Nanobody design against a DUF2564 domain-containing protein

A phenylalanine on a helix, flanked along the chain by acidic residues, is the landmark of this mostly helical site on the target, a DUF2564 domain-containing protein. The binder was a 124-residue nanobody. All structures and binding effects described here came from computation rather than measurement.

Target sequence: MSYEDGYKNLEQIELAIKAAQHMVGQATHSMDSEQLQAATAALEQAETQFKQALAYQGNIDEAFFAHSSALLDQATHQLEEAQDDYR

Starting nanobody: QVQLQESGGGLVQAGGSLKLSCTASGLISDIFTMGWFRQIARKKREFVASILTIGGITNYLDSVKGRFIISRDDAKNTLYLQMNSLKPEDTAVYYCAASNSVIPLKRASRVDYWGQGTQVTVSS

Structure prediction before any mutation:
């Protein structure tokens, strides 16, 4: 992976995480089943893009990894807590 | 496929220390989080500590903070748990855990690979 490809992957990861966080916020507010399902899919997509970037490990900053992991953790935790209570 | 092998469990008196080890083998390049869980009797497995394989960020169960230290030797693919100031309530089977997920391990449901477990018994 070239330097430019690595940079594009990082931007895509950030965008995917932000999109997932937003969808989780909307879904946990509405508790709509379709929105909850979409939020779950968005989290999975964000993680998939993150793992793809890690396959080219030489370009990923450890601080970026830790921060991105923490953001995904927060969003996943929020979604799981909402679904546990709803059930 | 990932294999996890624990060692270091045993009997220790309250106030004592014990160090657990867990060696990972197999397709370990895709392991991004590792951790320790414990099971007391017939209860569900309780999160104890986790570490990210990149950057080394750790998380701990509140009741073990300051007493337990999770660490990893990247070269040996070995996870450690240093357990200090042990209490009888720490008595449990301790399991090494690993995941292909980049999300820190804090729930048993997110564990992809488990070790066989090692008994830690703390006598009063």
């Amino acid at each position: 992976m070239s330097y430019e490809d690595g940079y594009k992957n990082l931007e895509q990861i950030e965008l995917a995480i932000k999109a997932a966080q937003h969808m989780v916020g909307q879904a946990t507010h509405s508790m709509d089943s379709e929105q909850l399902q979409a939020a779950t899919a968005a989290l999975e997509q964000a993680e998939t893009q993150f793992k793809q970037a890690l396959a080219y490990q030489g370009n990923i900053d450890e601080a970026f990894f830790a921060h991105s992991s923490a953001l995904l953790d927060q969003a996943t935790h929020q979604l799981e807590e909402a679904q546990d209570d709803y059930r | 496929q990932v294999q996890l092998q624990e060692s270091g469990g045993g009997l220790v008196q309250a106030g004592g220390s014990l160090k657990l080890s867990c060696t990972a083998s197999g397709l370990i390049s895709d392991i991004f989080t590792m951790g320790w869980f414990r099971q007391i009797a017939r209860k569900k497995r309780e999160f104890v500590a986790s570490i990210l394989t990149i950057g080394g960020i750790t998380n701990y169960l509140d009741s073990v903070k300051g007493r337990f230290i999770i660490s990893r030797d990247d070269a040996k693919n070995t996870l450690y748990l240093q357990m200090n100031s042990l209490k009888p309530e720490d008595t449990a089977v301790y399991y090494c855990a690993a995941s292909n997920s980049v999300i820190p391990l804090k729930r048993a449901s997110r564990v992809d690979y488990w070790g066989q477990g090692t008994q830690v018994t703390v006598s009063s």

Numbering is sequential along each chain, with no antibody scheme. Every change was made in the binder, on the best design so far, and was dropped unless described as kept.

Trial 1 made I103V and R110T. The predicted outcome was a loss of affinity. In CDR3, valine still lay against target L72 and D73, but threonine could not replace the arginine's salt bridge to target E80. Either the smaller hydrophobic group or the missing charge may have mattered.

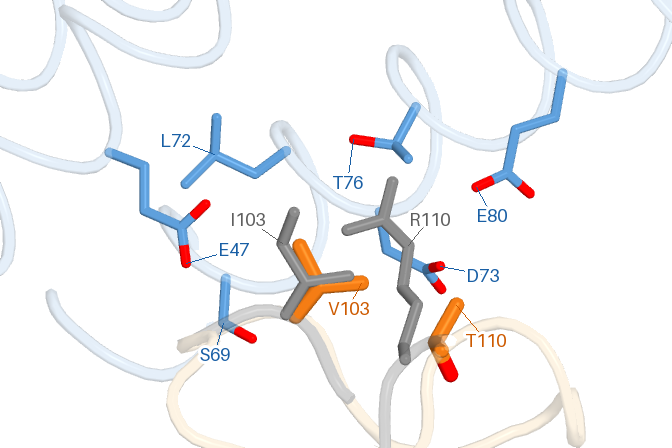
I103V and R110T near target L72, D73 and E80, with old side chains gray, new ones orange and target residues blue. Dashes in these pictures mark polar contacts in a single prediction; some don't hold up in repeat predictions, and the text doesn't count them.

In trial 2, modelling suggested that F32Q and S101F greatly loosened binding. They removed a CDR1 ring resting on target L54 and a CDR3 hydrogen bond to target E47. The variant could not be placed reliably, leaving its contacts unknown.

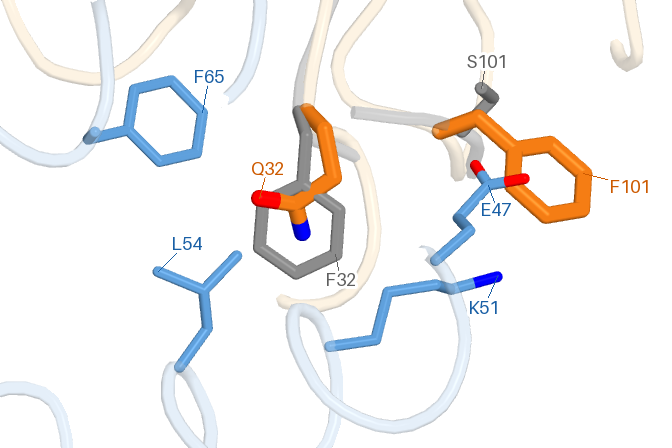
S101F and F32Q overlaid on the earlier pose, near target E47 and L54.

With F32Y and K106R, trial 3 had a higher estimated affinity than the best design so far. Tyrosine held on to target L54 and also reached F65. In CDR3, arginine preserved the salt bridge to target D73 and added packing against it. Both extended an existing interaction, so either could have helped. Both were kept.

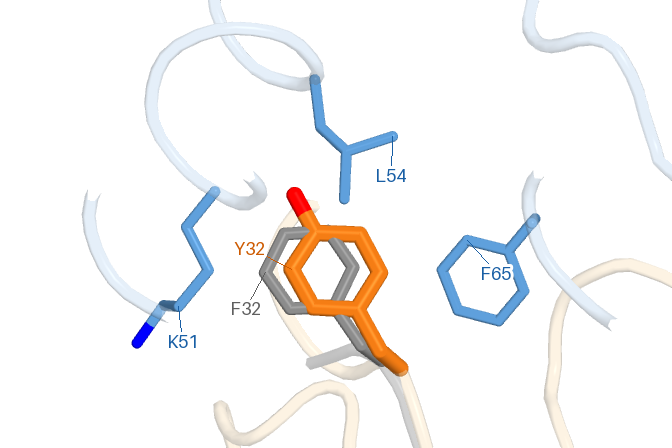
F32Y beside target K51, L54 and F65.

In trial 4, S101V and R107Y were predicted to make the nanobody bind worse. Valine lost the hydrogen bond to target E47. In CDR3, tyrosine traded salt bridges with target E80 and D84 for a hydrogen bond to H77, probably a poor exchange on so acidic a patch.

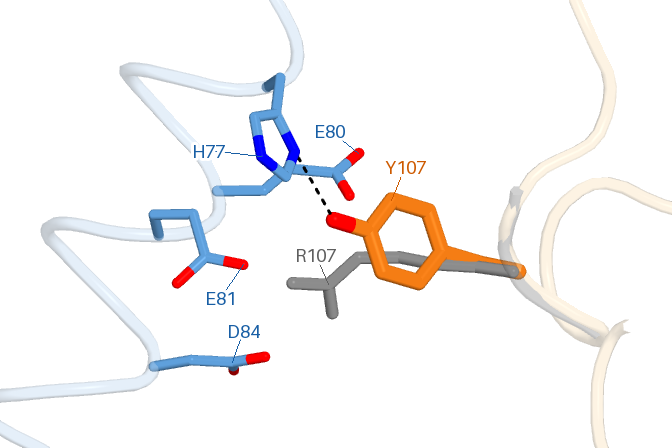
R107Y beside target H77, E80 and D84.

Trial 5 paired G55R with R106Y, for a large predicted loss of affinity. The CDR2 glycine had only grazed target E62, whereas binder R106 had paired with target D73. No dependable structure emerged, so both added bulk and lost charge remained possible causes.

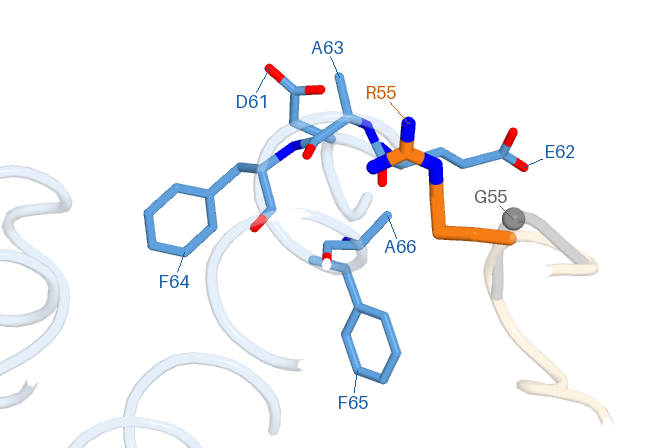
G55R overlaid on the earlier pose, near target E62, F65 and A66.

The modelled complex in trial 6 suggested that L52G and S101W loosened binding considerably. Glycine gave up the CDR2 leucine's contact with target F65. Tryptophan leaned on target E47 without the serine's hydrogen bond, and bulk alone may suit that carboxylate poorly.

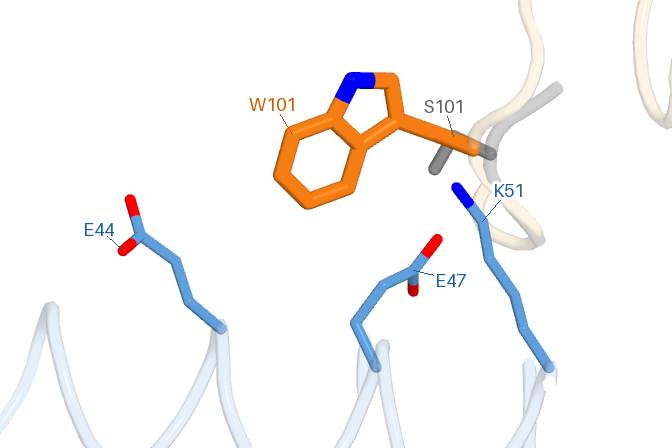
S101W beside target E44, E47 and K51.

For I57Q and R110S in trial 7, estimated affinity was close to that of the best design so far. In CDR2, glutamine settled against target A66, which isoleucine had hardly reached, while serine lost the salt bridge to target E80. Either that bridge was dispensable here or the two effects cancelled.

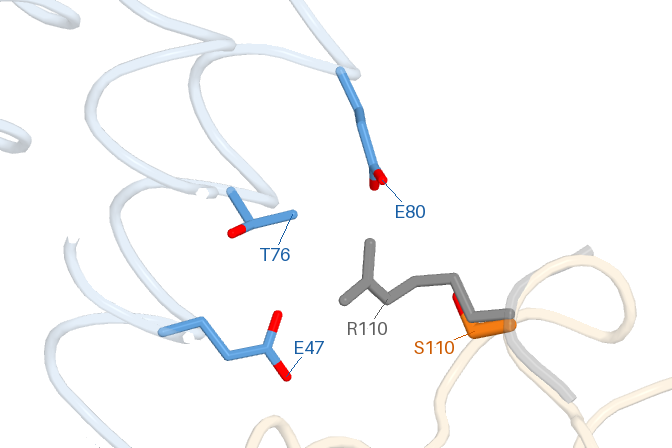
R110S beside target E47, T76 and E80.

In trial 8, I57F and P104M were computed to make the nanobody bind worse. Phenylalanine covered target A66 and A70, and methionine retained the proline's contact with target D73. These contacts did not explain the loss, though proline may have helped hold CDR3 in shape.

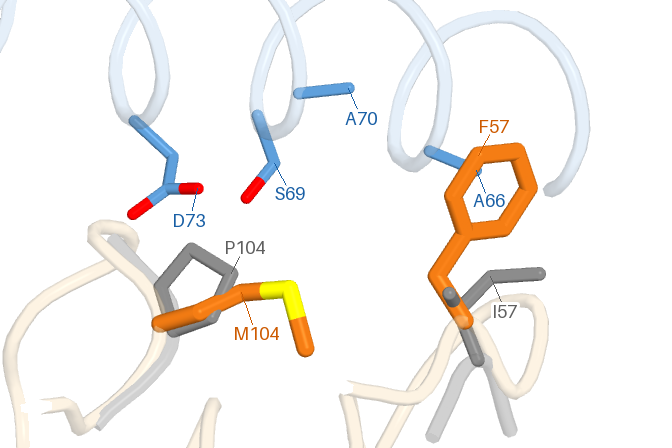
P104M and I57F beside target A66, A70 and D73.

Trial 9 introduced I103H and R106Q. The prediction was a large loss of affinity. Isoleucine had rested against target E47, L72 and D73, and arginine had formed a salt bridge with D73. A more polar residue at 103 and a neutral one at 106 plausibly weakened this patch, but the variant's placement was uncertain.

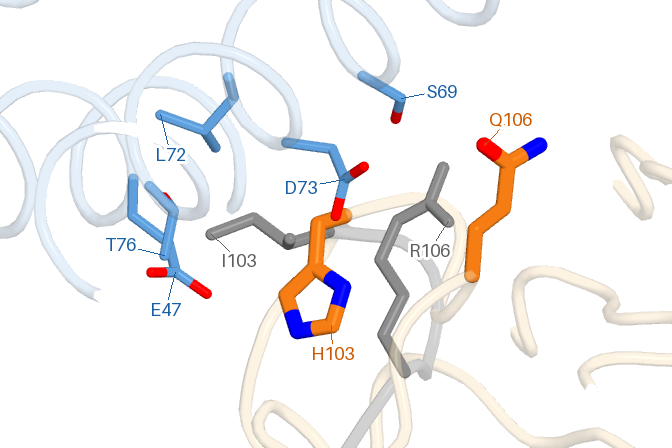
I103H and R106Q near target E47, L72 and D73.

Modelling of trial 10 suggested that G55D and R106I loosened binding sharply. No trustworthy pose was found. Aspartate would bring a negative charge near target E62, and isoleucine could not supply the salt bridge to target D73, so both may have worsened the charge match.

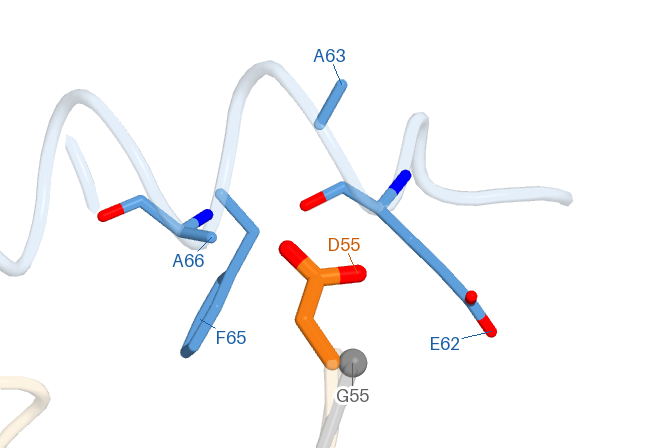
G55D overlaid on the earlier pose, near target E62, F65 and A66.

The Y32H and R106G variant of trial 11 had a far lower estimated affinity than the best design so far. Histidine still met target L54 but no longer F65, and glycine made no lasting contact. Binder N100 also lost its backbone hydrogen bond to target K51. Removal of binder R106 had again accompanied a large loss, which pointed to its importance without isolating it.

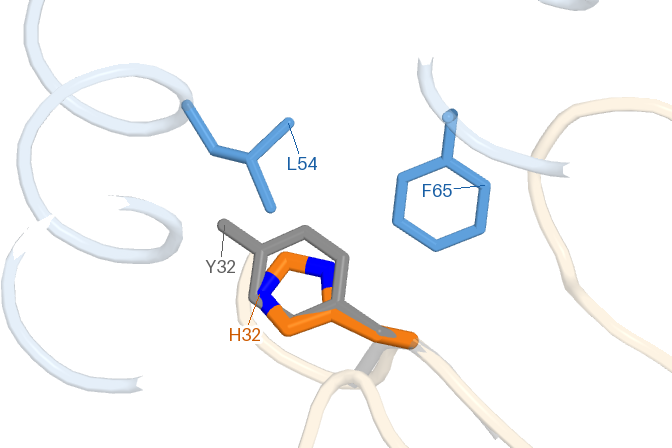
Y32H beside target L54 and F65.

In trial 12, G55I and S101K were predicted to make the nanobody bind better. Isoleucine gave CDR2 a new hydrophobic contact with target F65, which binder Y32 and L52 ceased to touch. Lysine lay against target E47 in place of the hydrogen bond, and its charge may have helped even without a salt bridge. Binder Y32 and V102 also gained packing against target K51. Both changes were kept.

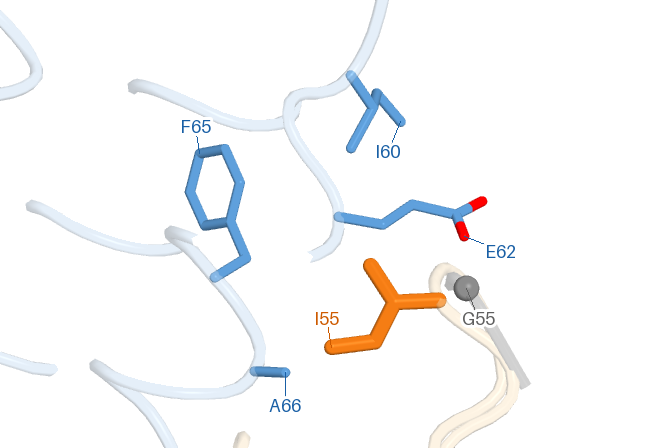
G55I near target E62, F65 and A66, with the old binder overlaid on the new pose.

Trial 13 combined I57W and K101R, for a predicted gain of affinity. Where isoleucine had met only target A66, tryptophan spread across A66, S69 and A70, whose small side chains probably leave room for a broad ring. Arginine stayed against target E47 and added a salt bridge to it. Both were kept, their separate contributions unknown.

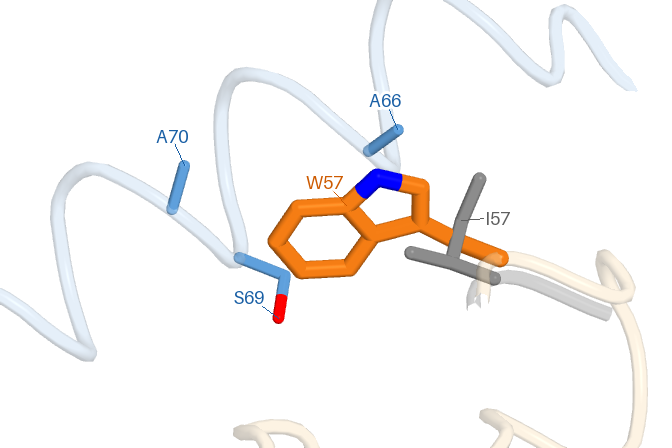
I57W beside target A66, S69 and A70.

In trial 14, modelling suggested that R107Q and R110Q greatly loosened binding. Binder R107 had formed salt bridges with target E80, E81 and D84, and binder R110 with target D73 and E80. The variant had no reliable pose, but neutralizing both arginines presumably left much of this acidic stretch unpartnered.

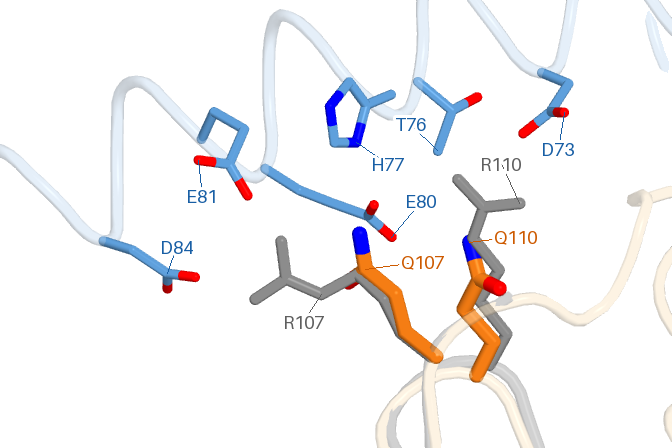
R107Q and R110Q overlaid on the earlier pose, near target D73, E80, E81 and D84.

With I55N and P104K, trial 15 had an estimated affinity far below that of the best design so far. Asparagine lost the isoleucine's packing against target E62, F65 and A66. Lysine still touched target D73 and added a backbone hydrogen bond. Lost hydrophobic contact or lost proline rigidity may have outweighed that addition.

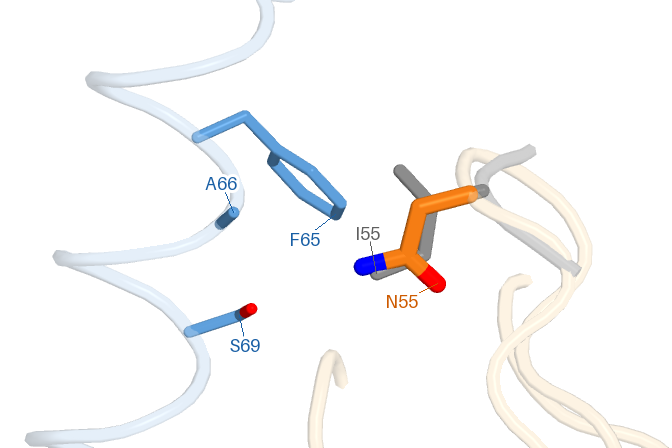
I55N near target F65, A66 and S69, with the old binder overlaid on the new pose.

In trial 16, I55V and R107S were computed to make the nanobody bind much worse. Valine retained target E62 and F65 but lost A66, while serine gave up the salt bridges to target E80, E81 and D84. The missing arginine seemed the likelier cause, although the changes were not separated.

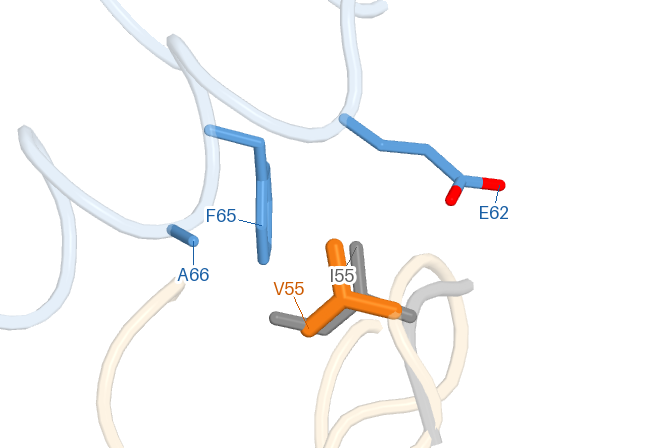
I55V near target E62, F65 and A66, with the old binder overlaid on the new pose.

Trial 17 made Y32F and I103T. The predicted outcome was a large loss of affinity. Phenylalanine still touched target K51 and L54, and threonine retained target L72 and D73 but lost T76. So small a shift hardly explained the drop, though a polar hydroxyl beside L72 may have been costly.

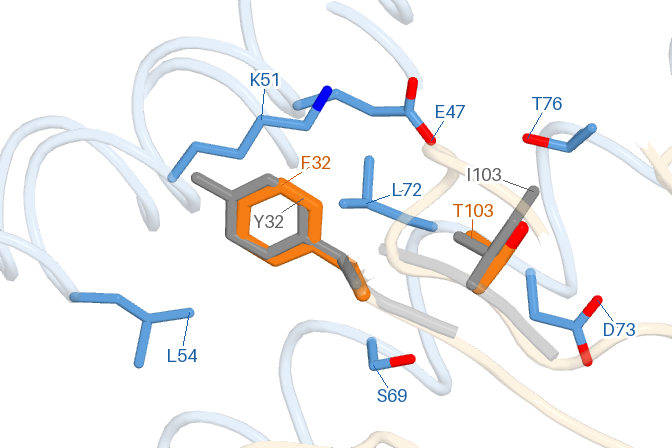
I103T and Y32F beside target K51, L54, L72 and T76.

The modelled complex in trial 18 suggested that W57Q and I103K loosened binding sharply. Glutamine merely brushed target A66, abandoning the surface that tryptophan had covered. Lysine preserved the isoleucine's contacts and added a salt bridge to target E47 and a hydrogen bond to T76. These apparently could not offset the lost ring, or the possible cost of burying a charge.

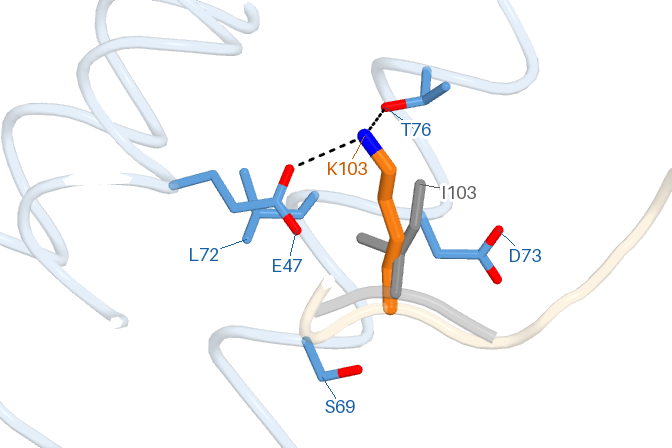
I103K beside target E47, L72, D73 and T76.

The best design overall came from trial 13 and carried F32Y, G55I, I57W, S101R and K106R. It was predicted to bind far better than the starting nanobody, and its interface was modelled with confidence.

Final sequence: QVQLQESGGGLVQAGGSLKLSCTASGLISDIYTMGWFRQIARKKREFVASILTIIGWTNYLDSVKGRFIISRDDAKNTLYLQMNSLKPEDTAVYYCAASNRVIPLRRASRVDYWGQGTQVTVSS

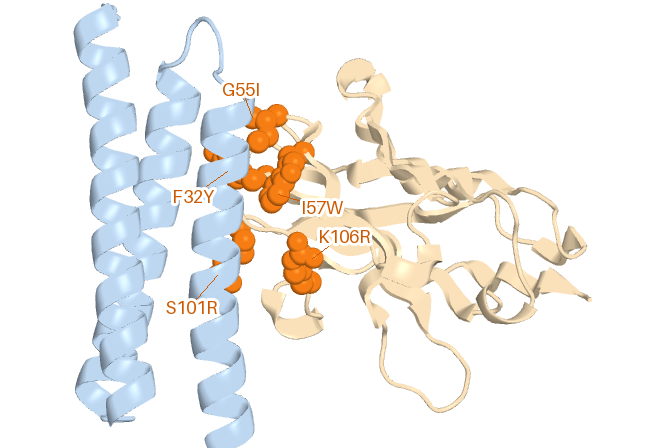
The whole final complex, with the target pale blue, the binder pale orange and side chains that differ from the start as orange spheres.

The predictions favored a positively charged CDR3 facing the target's acids: binder R101 at target E47, R106 at D73, and R107 at E80, E81 and D84. Binder R110 paired with target D73 and E80, although one earlier variant tolerated its loss. They also favored hydrophobic or aromatic side chains elsewhere: binder Y32 on target K51 and L54, I55 on F65, W57 across A66, S69 and A70, and I103 on L72 and T76. Binder N100 and V102 supplied backbone hydrogen bonds but were never varied.

The models argued against neutral replacements for binder R106 or R107, polar residues at 55 or 103, hydrophobic ones at 101, and replacing P104. Because every change came paired with another, these preferences remain inferences about single positions.